# A nanobody against a pyridoxamine 5'-phosphate oxidase domain

A tryptophan set in a glutamate-rich helix is the most distinctive residue of this site. It belongs to the target, a pyridoxamine 5'-phosphate oxidase N-terminal domain-containing protein from Actinomycetes. Every structure and binding effect described here is computed rather than measured.

Target sequence: MEDNTWTPPISPGKKALPEEVGLWLEARACPTVATVEPDGRPQLSVVWAHCTAQDVLFATVRGRRKYDNIVRNPHVTVLISPPDDQDHYVEIRGTAQIEGDGRELIDLLHERHRGTRPYPWDGPDDERVVVRVVPDRILVFHG

Starting nanobody: DVQLQASGGGSVQAGGSLRLSCVASQNISGFTFMGWYRQVPGSQRERVALILTKLILYAGSVEGRFTISRDNAKNSIYLQMNNLKPEDSAVYYCRAERGTSYWGQGTQVTVSS

Computed backbone of the complex, before any changes:
Amino acid sequence: MEDNTWTPPISPGKKALPEEVGLWLEARACPTVATVEPDGRPQLSVVWAHCTAQDVLFATVRGRRKYDNIVRNPHVTVLISPPDDQDHYVEIRGTAQIEGDGRELIDLLHERHRGTRPYPWDGPDDERVVVRVVPDRILVFHG
Amino acid sequence: DVQLQASGGGSVQAGGSLRLSCVASQNISGFTFMGWYRQVPGSQRERVALILTKLILYAGSVEGRFTISRDNAKNSIYLQMNNLKPEDSAVYYCRAERGTSYWGQGTQVTVSS
């Protein structure tokens, strides 16, 4: 349950995500994440994601393409639309931070998207991590 | 400036129904979402139901019993509340969001056992 009925103004030095981003993710929107390849080309993948009031969170595995790209170049872009309305979207340009154990996050996301927990498809050697995307620019488009 | 006028509250016995209405002073097709929240004294407002362009979200406690709808021609949203329970008693507020939140004055719903 969202615990406030007010959307506070964006404070100096903080960026709040548009409230609809959290609502779309709650409704199982699947964002596209762009990372930067060694040769400068964008690499896109679809993720399950969660958010705080400020940041977007997703879980990946150490050594996957997007993980390696983020370690090399932490600039990422996230595109989010409502699940069945592609004429609205939010583009989030930000800096990715790799954080510790992502097991709780991937379990939360699996439960949201598939109805059960735990997430069943990590192998014994997979190291699940959280990626926190800290926005520095947020663009909203609606048709 | 957007004004929201909520109505339709009242007293009913458990198992009864009420329909809330919220009329906006401006065209509602431009809002990112509209919806209903409720508040019991001493608690924070809680989300009950939201309607976005094509997406509808309900609080788990009301799903299957409450239905939100929108009529763009009347600049209105509605909340049909069926099988009401005493725990649904609250002041119900409508909300409209367009970068800024707009709130109605609220309408009291009281459900007695």

Numbering is sequential along each chain and follows no antibody scheme. All replacements are in the binder. Each variant is made from and compared with the template, the best design so far. The starting nanobody has no reliable predicted pose, so its contacts are unknown.

## The three CDR loops

Problem: What do L50F and L52P do in CDR2?

Solution: Predicted affinity falls, and the template stays. The variant also lacks a reliable pose, so contacts offer no explanation.

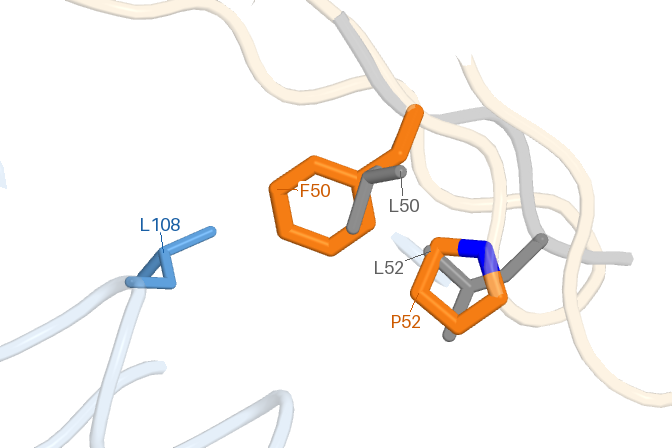
L50F and L52P near target L108, with the old binder laid onto the new pose, old side chains gray, new ones orange and target residues blue. Dashes in these pictures mark polar contacts in a single prediction; some don't hold up in repeat predictions, and the text doesn't count them.

Problem: How does F31L, which removes an aromatic ring from CDR1, fare?

Solution: It is inferior by the score and is dropped. The placement remains too uncertain to say why.

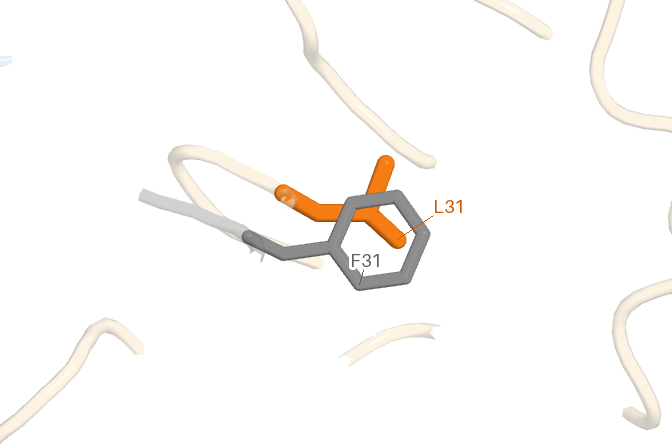
F31L, with no target residue close enough to draw.

Problem: What follows from L52H, T53L and L55Y in CDR2, together with R95K in CDR3?

Solution: The calculation disfavors the set, leaving the template as it was. No dependable pose emerges, and no single replacement can be blamed.

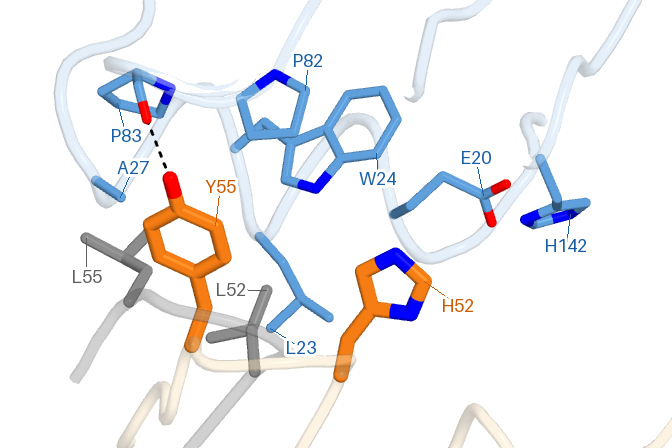
L55Y and L52H with target E20, L23, W24, A27, P82, P83 and H142.

Problem: E97Y exchanges an acid in CDR3 for an aromatic residue. What happens?

Solution: Predicted binding is improved, and the variant becomes the template. A confident pose appears, with Y97 resting against target E19 and hydrogen-bonding to its backbone. The replacement probably removes a negative charge from an acidic neighborhood while supplying a ring for packing.

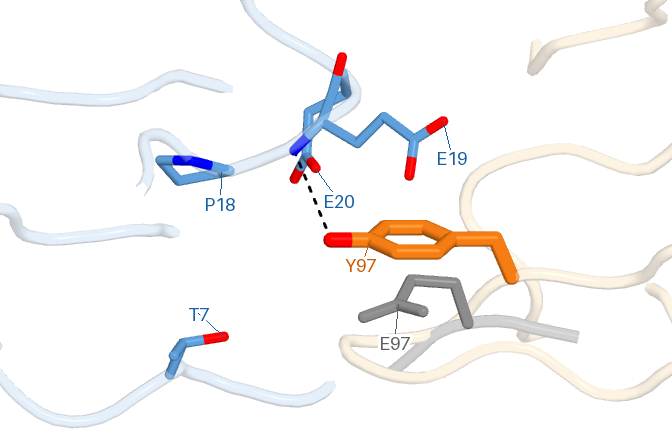
E97Y with target T7, P18, E19 and E20.

## The helix face and its borders

Problem: Binder L55 lies against target A27 and P83, and binder L57 against target L23 and A27. What is the effect of L55A with L57E?

Solution: Predicted affinity falls sharply, so the pair is discarded. The pose becomes unreliable. Alanine may leave a gap, and glutamate would put a charge on a nonpolar patch near target E26.

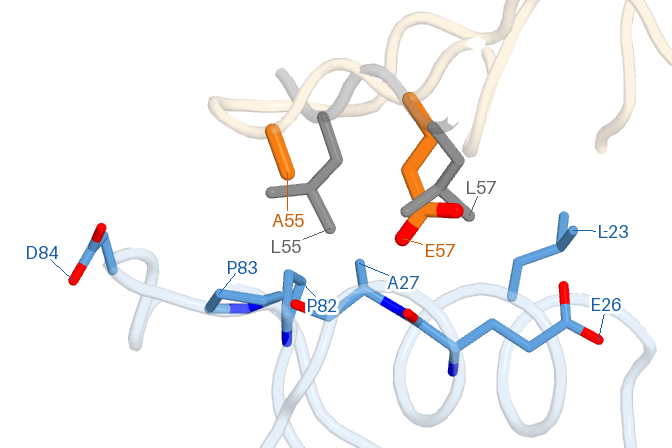
L57E and L55A with target L23, E26, A27 and P82 to D84.

Problem: Binder F31 has no steady contact, while T32 touches target E20. How do F31I and T32S compare?

Solution: Predicted binding is essentially unchanged, and the template stays. The pose shifts, with S32 touching and hydrogen-bonding to target E20, while I31 finds no steady partner. An added hydrogen bond need not bring a net gain.

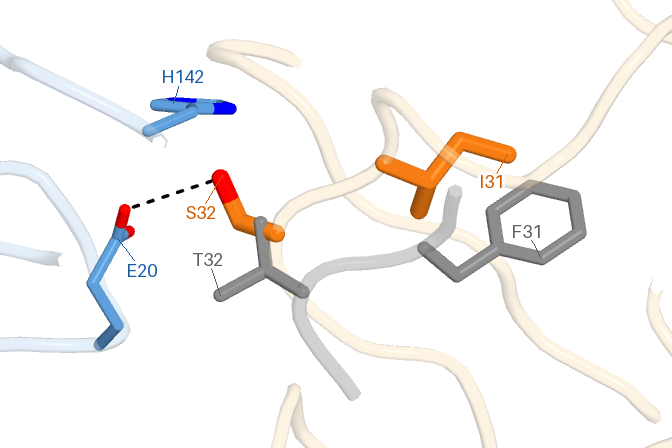
T32S and F31I with target E20 and H142.

Problem: Binder L50 contacts target L23, and Y97 holds target E19. What do L50V and Y97M do?

Solution: The variant is far inferior by the score and is set aside. It has no trustworthy pose. Valine has less reach and methionine lacks the ring and hydroxyl, so either could be responsible.

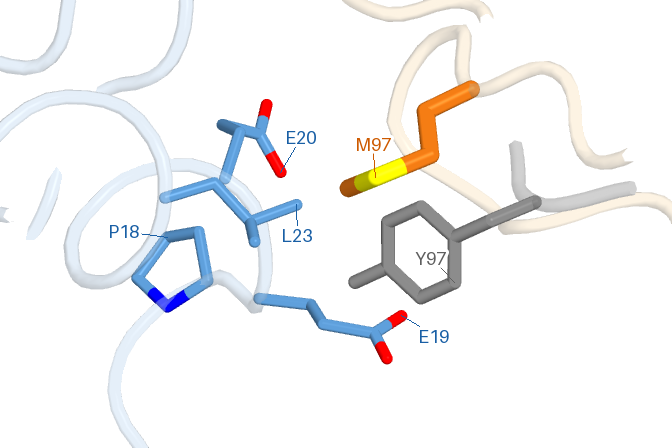
Y97M with target P18, E19, E20 and L23.

Problem: Binder L50 meets target L23, L55 meets target A27 and P83, Y97 meets target E19, and R98 has no steady partner. What comes of L50D, L55S, Y97F and R98T?

Solution: Predicted binding is greatly reduced, and none is kept. The pose is no longer well defined. Aspartate against a leucine is a plausible cause, though the other replacements may contribute.

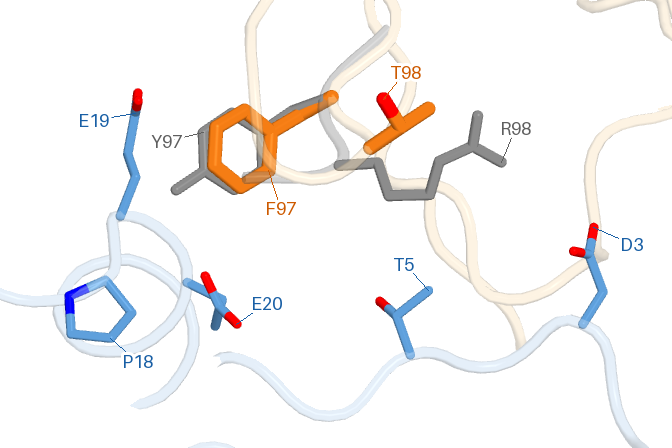
Y97F and R98T, laid onto the earlier design's pose, with target D3, T5, P18, E19 and E20.

## CDR1 and CDR2 side by side

Problem: Binder G30 makes no lasting contact. Does G30A matter?

Solution: The two designs are about level by the score, so the template is retained. A30 also has no steady partner, which may explain the tie, although binder T53 now touches target D85.

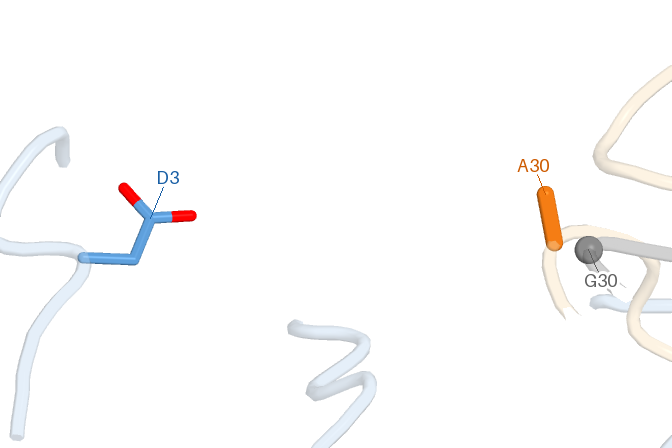
G30A with target D3.

Problem: Binder T32 touches target E20, and F33 covers target E19 and L23. How do T32I and F33P fare?

Solution: The calculation strongly disfavors them, and both are dropped. No reliable pose remains. Proline removes a broad packing surface and may distort the backbone, while isoleucine offers the glutamate no polar partner.

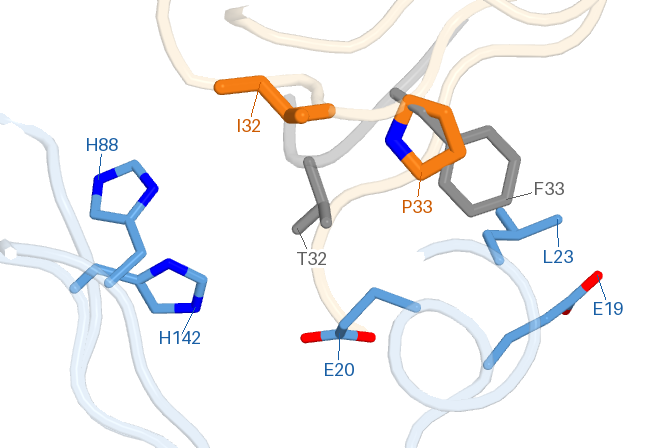
F33P and T32I, laid onto the earlier design's pose, with target E19, E20, L23, H88 and H142.

Problem: With binder T32 against target E20, and L55 against target A27 and P83, what do T32R and L55Q do?

Solution: Predicted affinity rises, making this the new template. R32 packs against target E20 and H142, forming a salt bridge with the first and a hydrogen bond with the second. Q55 keeps the leucine's contacts and adds a hydrogen bond to the target P83 backbone. As the pose shifts, binder L57 reaches target E26 and Y97 loses its hydrogen bond. Long side chains with polar tips seem to suit both places, but their contributions cannot be separated.

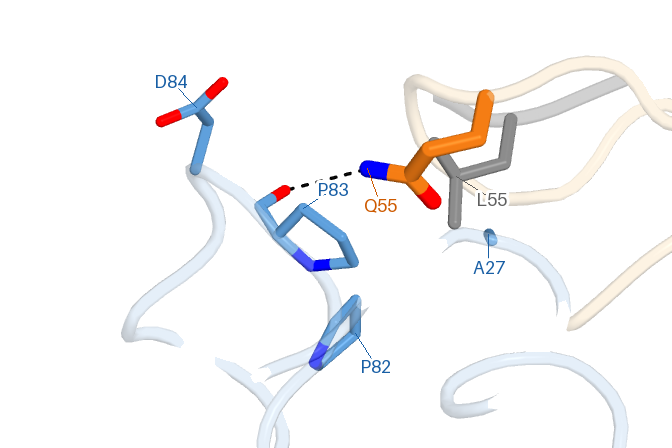
L55Q with target A27, P82, P83 and D84.

Problem: Binder S29 and G30 lack steady contacts, L50 touches target L23, and R95 forms a salt bridge with target E19. What follows from S29L, G30R, L50I and R95K?

Solution: The variant is far superior by the score, and all four replacements enter the template. L29 and R30 only graze target H142, while I50 and K95 keep their predecessors' contacts. The pose shifts, bringing binder R32 onto target V140, F33 onto target E20 and framework R47 onto target L23. Hydrogen bonds from binder R32 to target H142 and from binder T53 to target D85 disappear.

Better overall seating, or extra positive charge near an acidic surface, may explain the gain, since the replaced residues' own contacts hardly do. R95K also appeared in an earlier disfavored set, so a group's outcome is no verdict on each member.

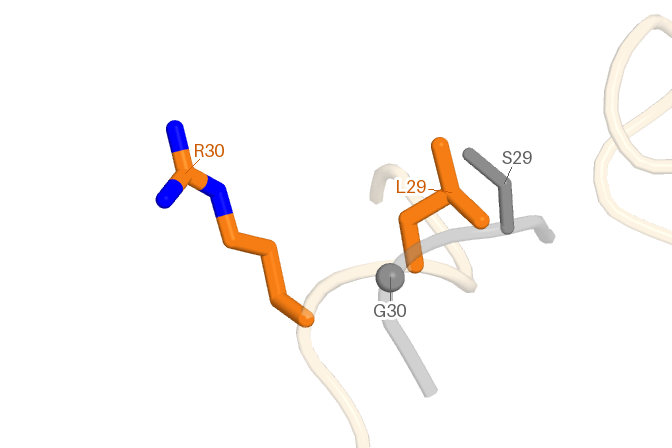
G30R and S29L, with no target residue close enough to draw.

## Contacts around the leucine and glutamates

Problem: Binder F33 spans target E19, E20 and L23, while L52 sits against target L23 and W24. What do F33A and L52N do?

Solution: Predicted affinity drops steeply, and the template stands. The placement becomes uncertain. Both replacements take nonpolar surface away from target L23, which probably undermines the core of the interface.

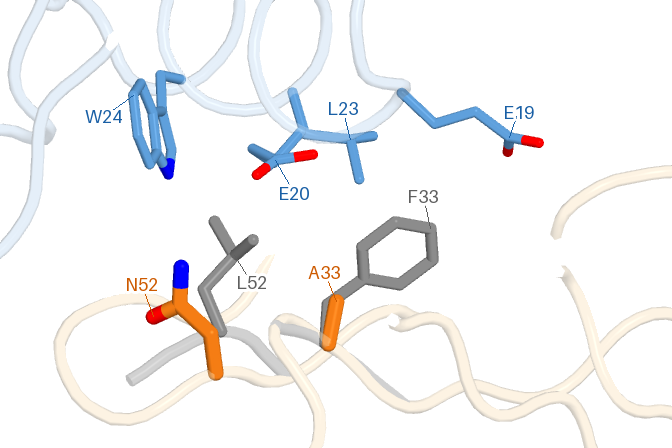
F33A and L52N, laid onto the earlier design's pose, with target E19, E20, L23 and W24.

Problem: Binder F31 grazes target H142, and R32 pairs with target E20 while touching V140 and H142. Binder L57 covers target L23, E26 and A27, and S101 hydrogen-bonds to target E19. How do F31L, R32K, L57I and S101N compare?

Solution: This conservative set is strongly disfavored by the calculation and is not kept. K32 retains the salt bridge and hydrogen-bonds to target H142 but loses V140. I57 reaches only target L23, N101 merely brushes target E19, and L31 has no steady contact. Several small losses of fit probably add up.

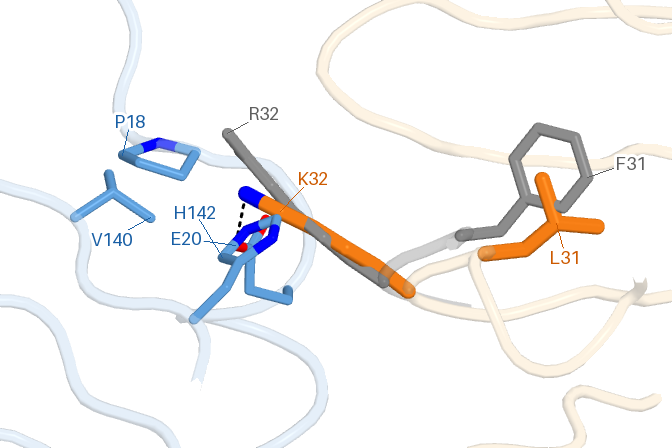
R32K and F31L with target P18, E20, V140 and H142.

Problem: Binder R32 pairs with target E20 and I50 touches target L23. Binder Q55 and Y97 hydrogen-bond to the target backbone at P83 and E19, respectively, the tyrosine having regained its bond. What is the result of R32S, I50L, Q55L and Y97Q?

Solution: Predicted binding is much reduced, so the template remains. The pose loses definition. Serine at 32 and leucines at 50 and 55 were all compatible with earlier poses, which casts suspicion on Y97Q without isolating it. Losing the salt bridge may also matter.

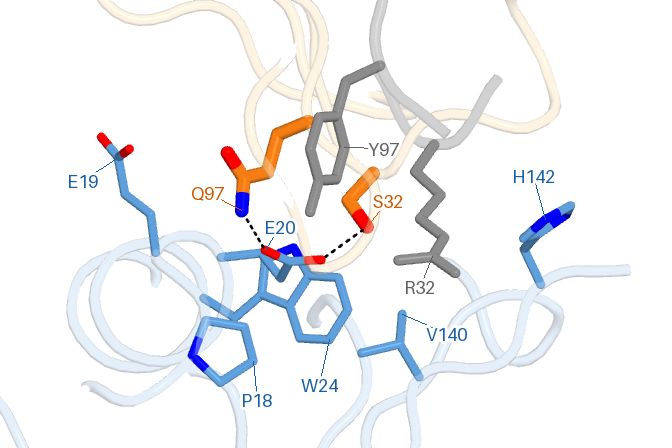
R32S and Y97Q with target P18, E19, E20, W24, V140 and H142.

Problem: Binder F33 and I50 both contact target L23, while F33, Y97 and S101 meet target E19. What do F33L, I50L, Y97F and S101Q do?

Solution: By the score the variant is far inferior, and it is discarded. No dependable pose is found. The lost ring at 33 and lost hydroxyls at 97 and 101 could each loosen the modelled hold on target E19.

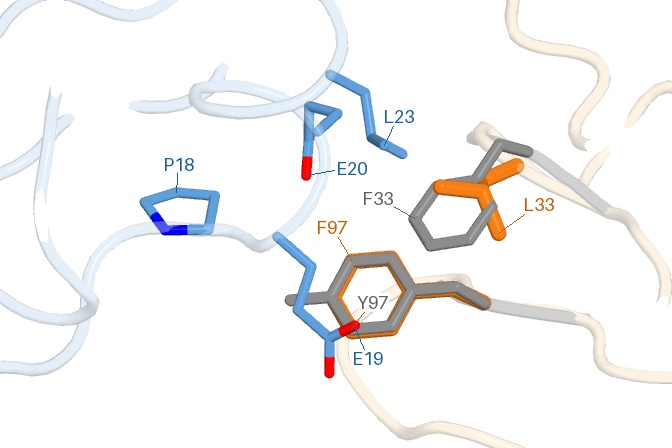
Y97F and F33L, laid onto the earlier design's pose, with target P18, E19, E20 and L23.

## What the target wants

The best design carries S29L, G30R, T32R, L50I, L55Q, R95K and E97Y. It is far superior to the start by the score and has a confidently predicted interface.

Final nanobody: DVQLQASGGGSVQAGGSLRLSCVASQNILRFRFMGWYRQVPGSQRERVAIILTKQILYAGSVEGRFTISRDNAKNSIYLQMNNLKPEDSAVYYCKAYRGTSYWGQGTQVTVSS

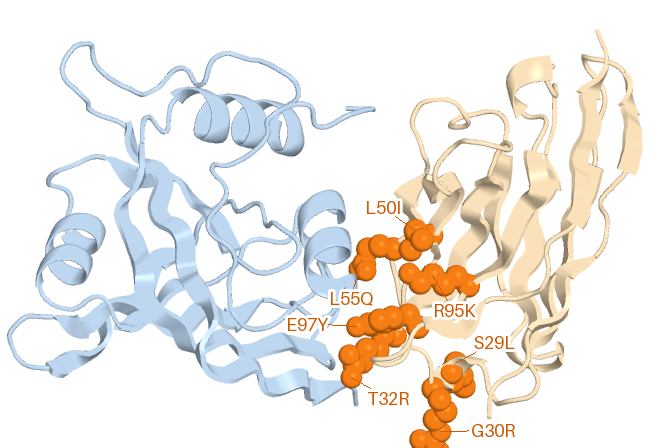
The final complex, with the target pale blue, the binder pale orange and side chains that differ from the start as orange spheres.

The predictions favor a nonpolar core around target L23, W24 and A27, supplied by binder F33, I50, L52 and L57. Around it they favor positive partners for the helix's glutamates: binder K95 for target E19, R32 for target E20 and R47 for target E26.

Target E19 also receives hydrogen bonds from binder S101 and Y97. That tyrosine is the only replacement shown to help on its own, and every variant that removes it loses its confident pose, though always alongside other changes. At the edge, binder Q55 and K54 hydrogen-bond to the target backbone at P83 and D84, and binder T53 rests on target H88.

The calculations argue against sets of replacements that shrink the core or put acids into it, remove the rings at binder 33 and 97, or trade close-fitting side chains for merely similar ones.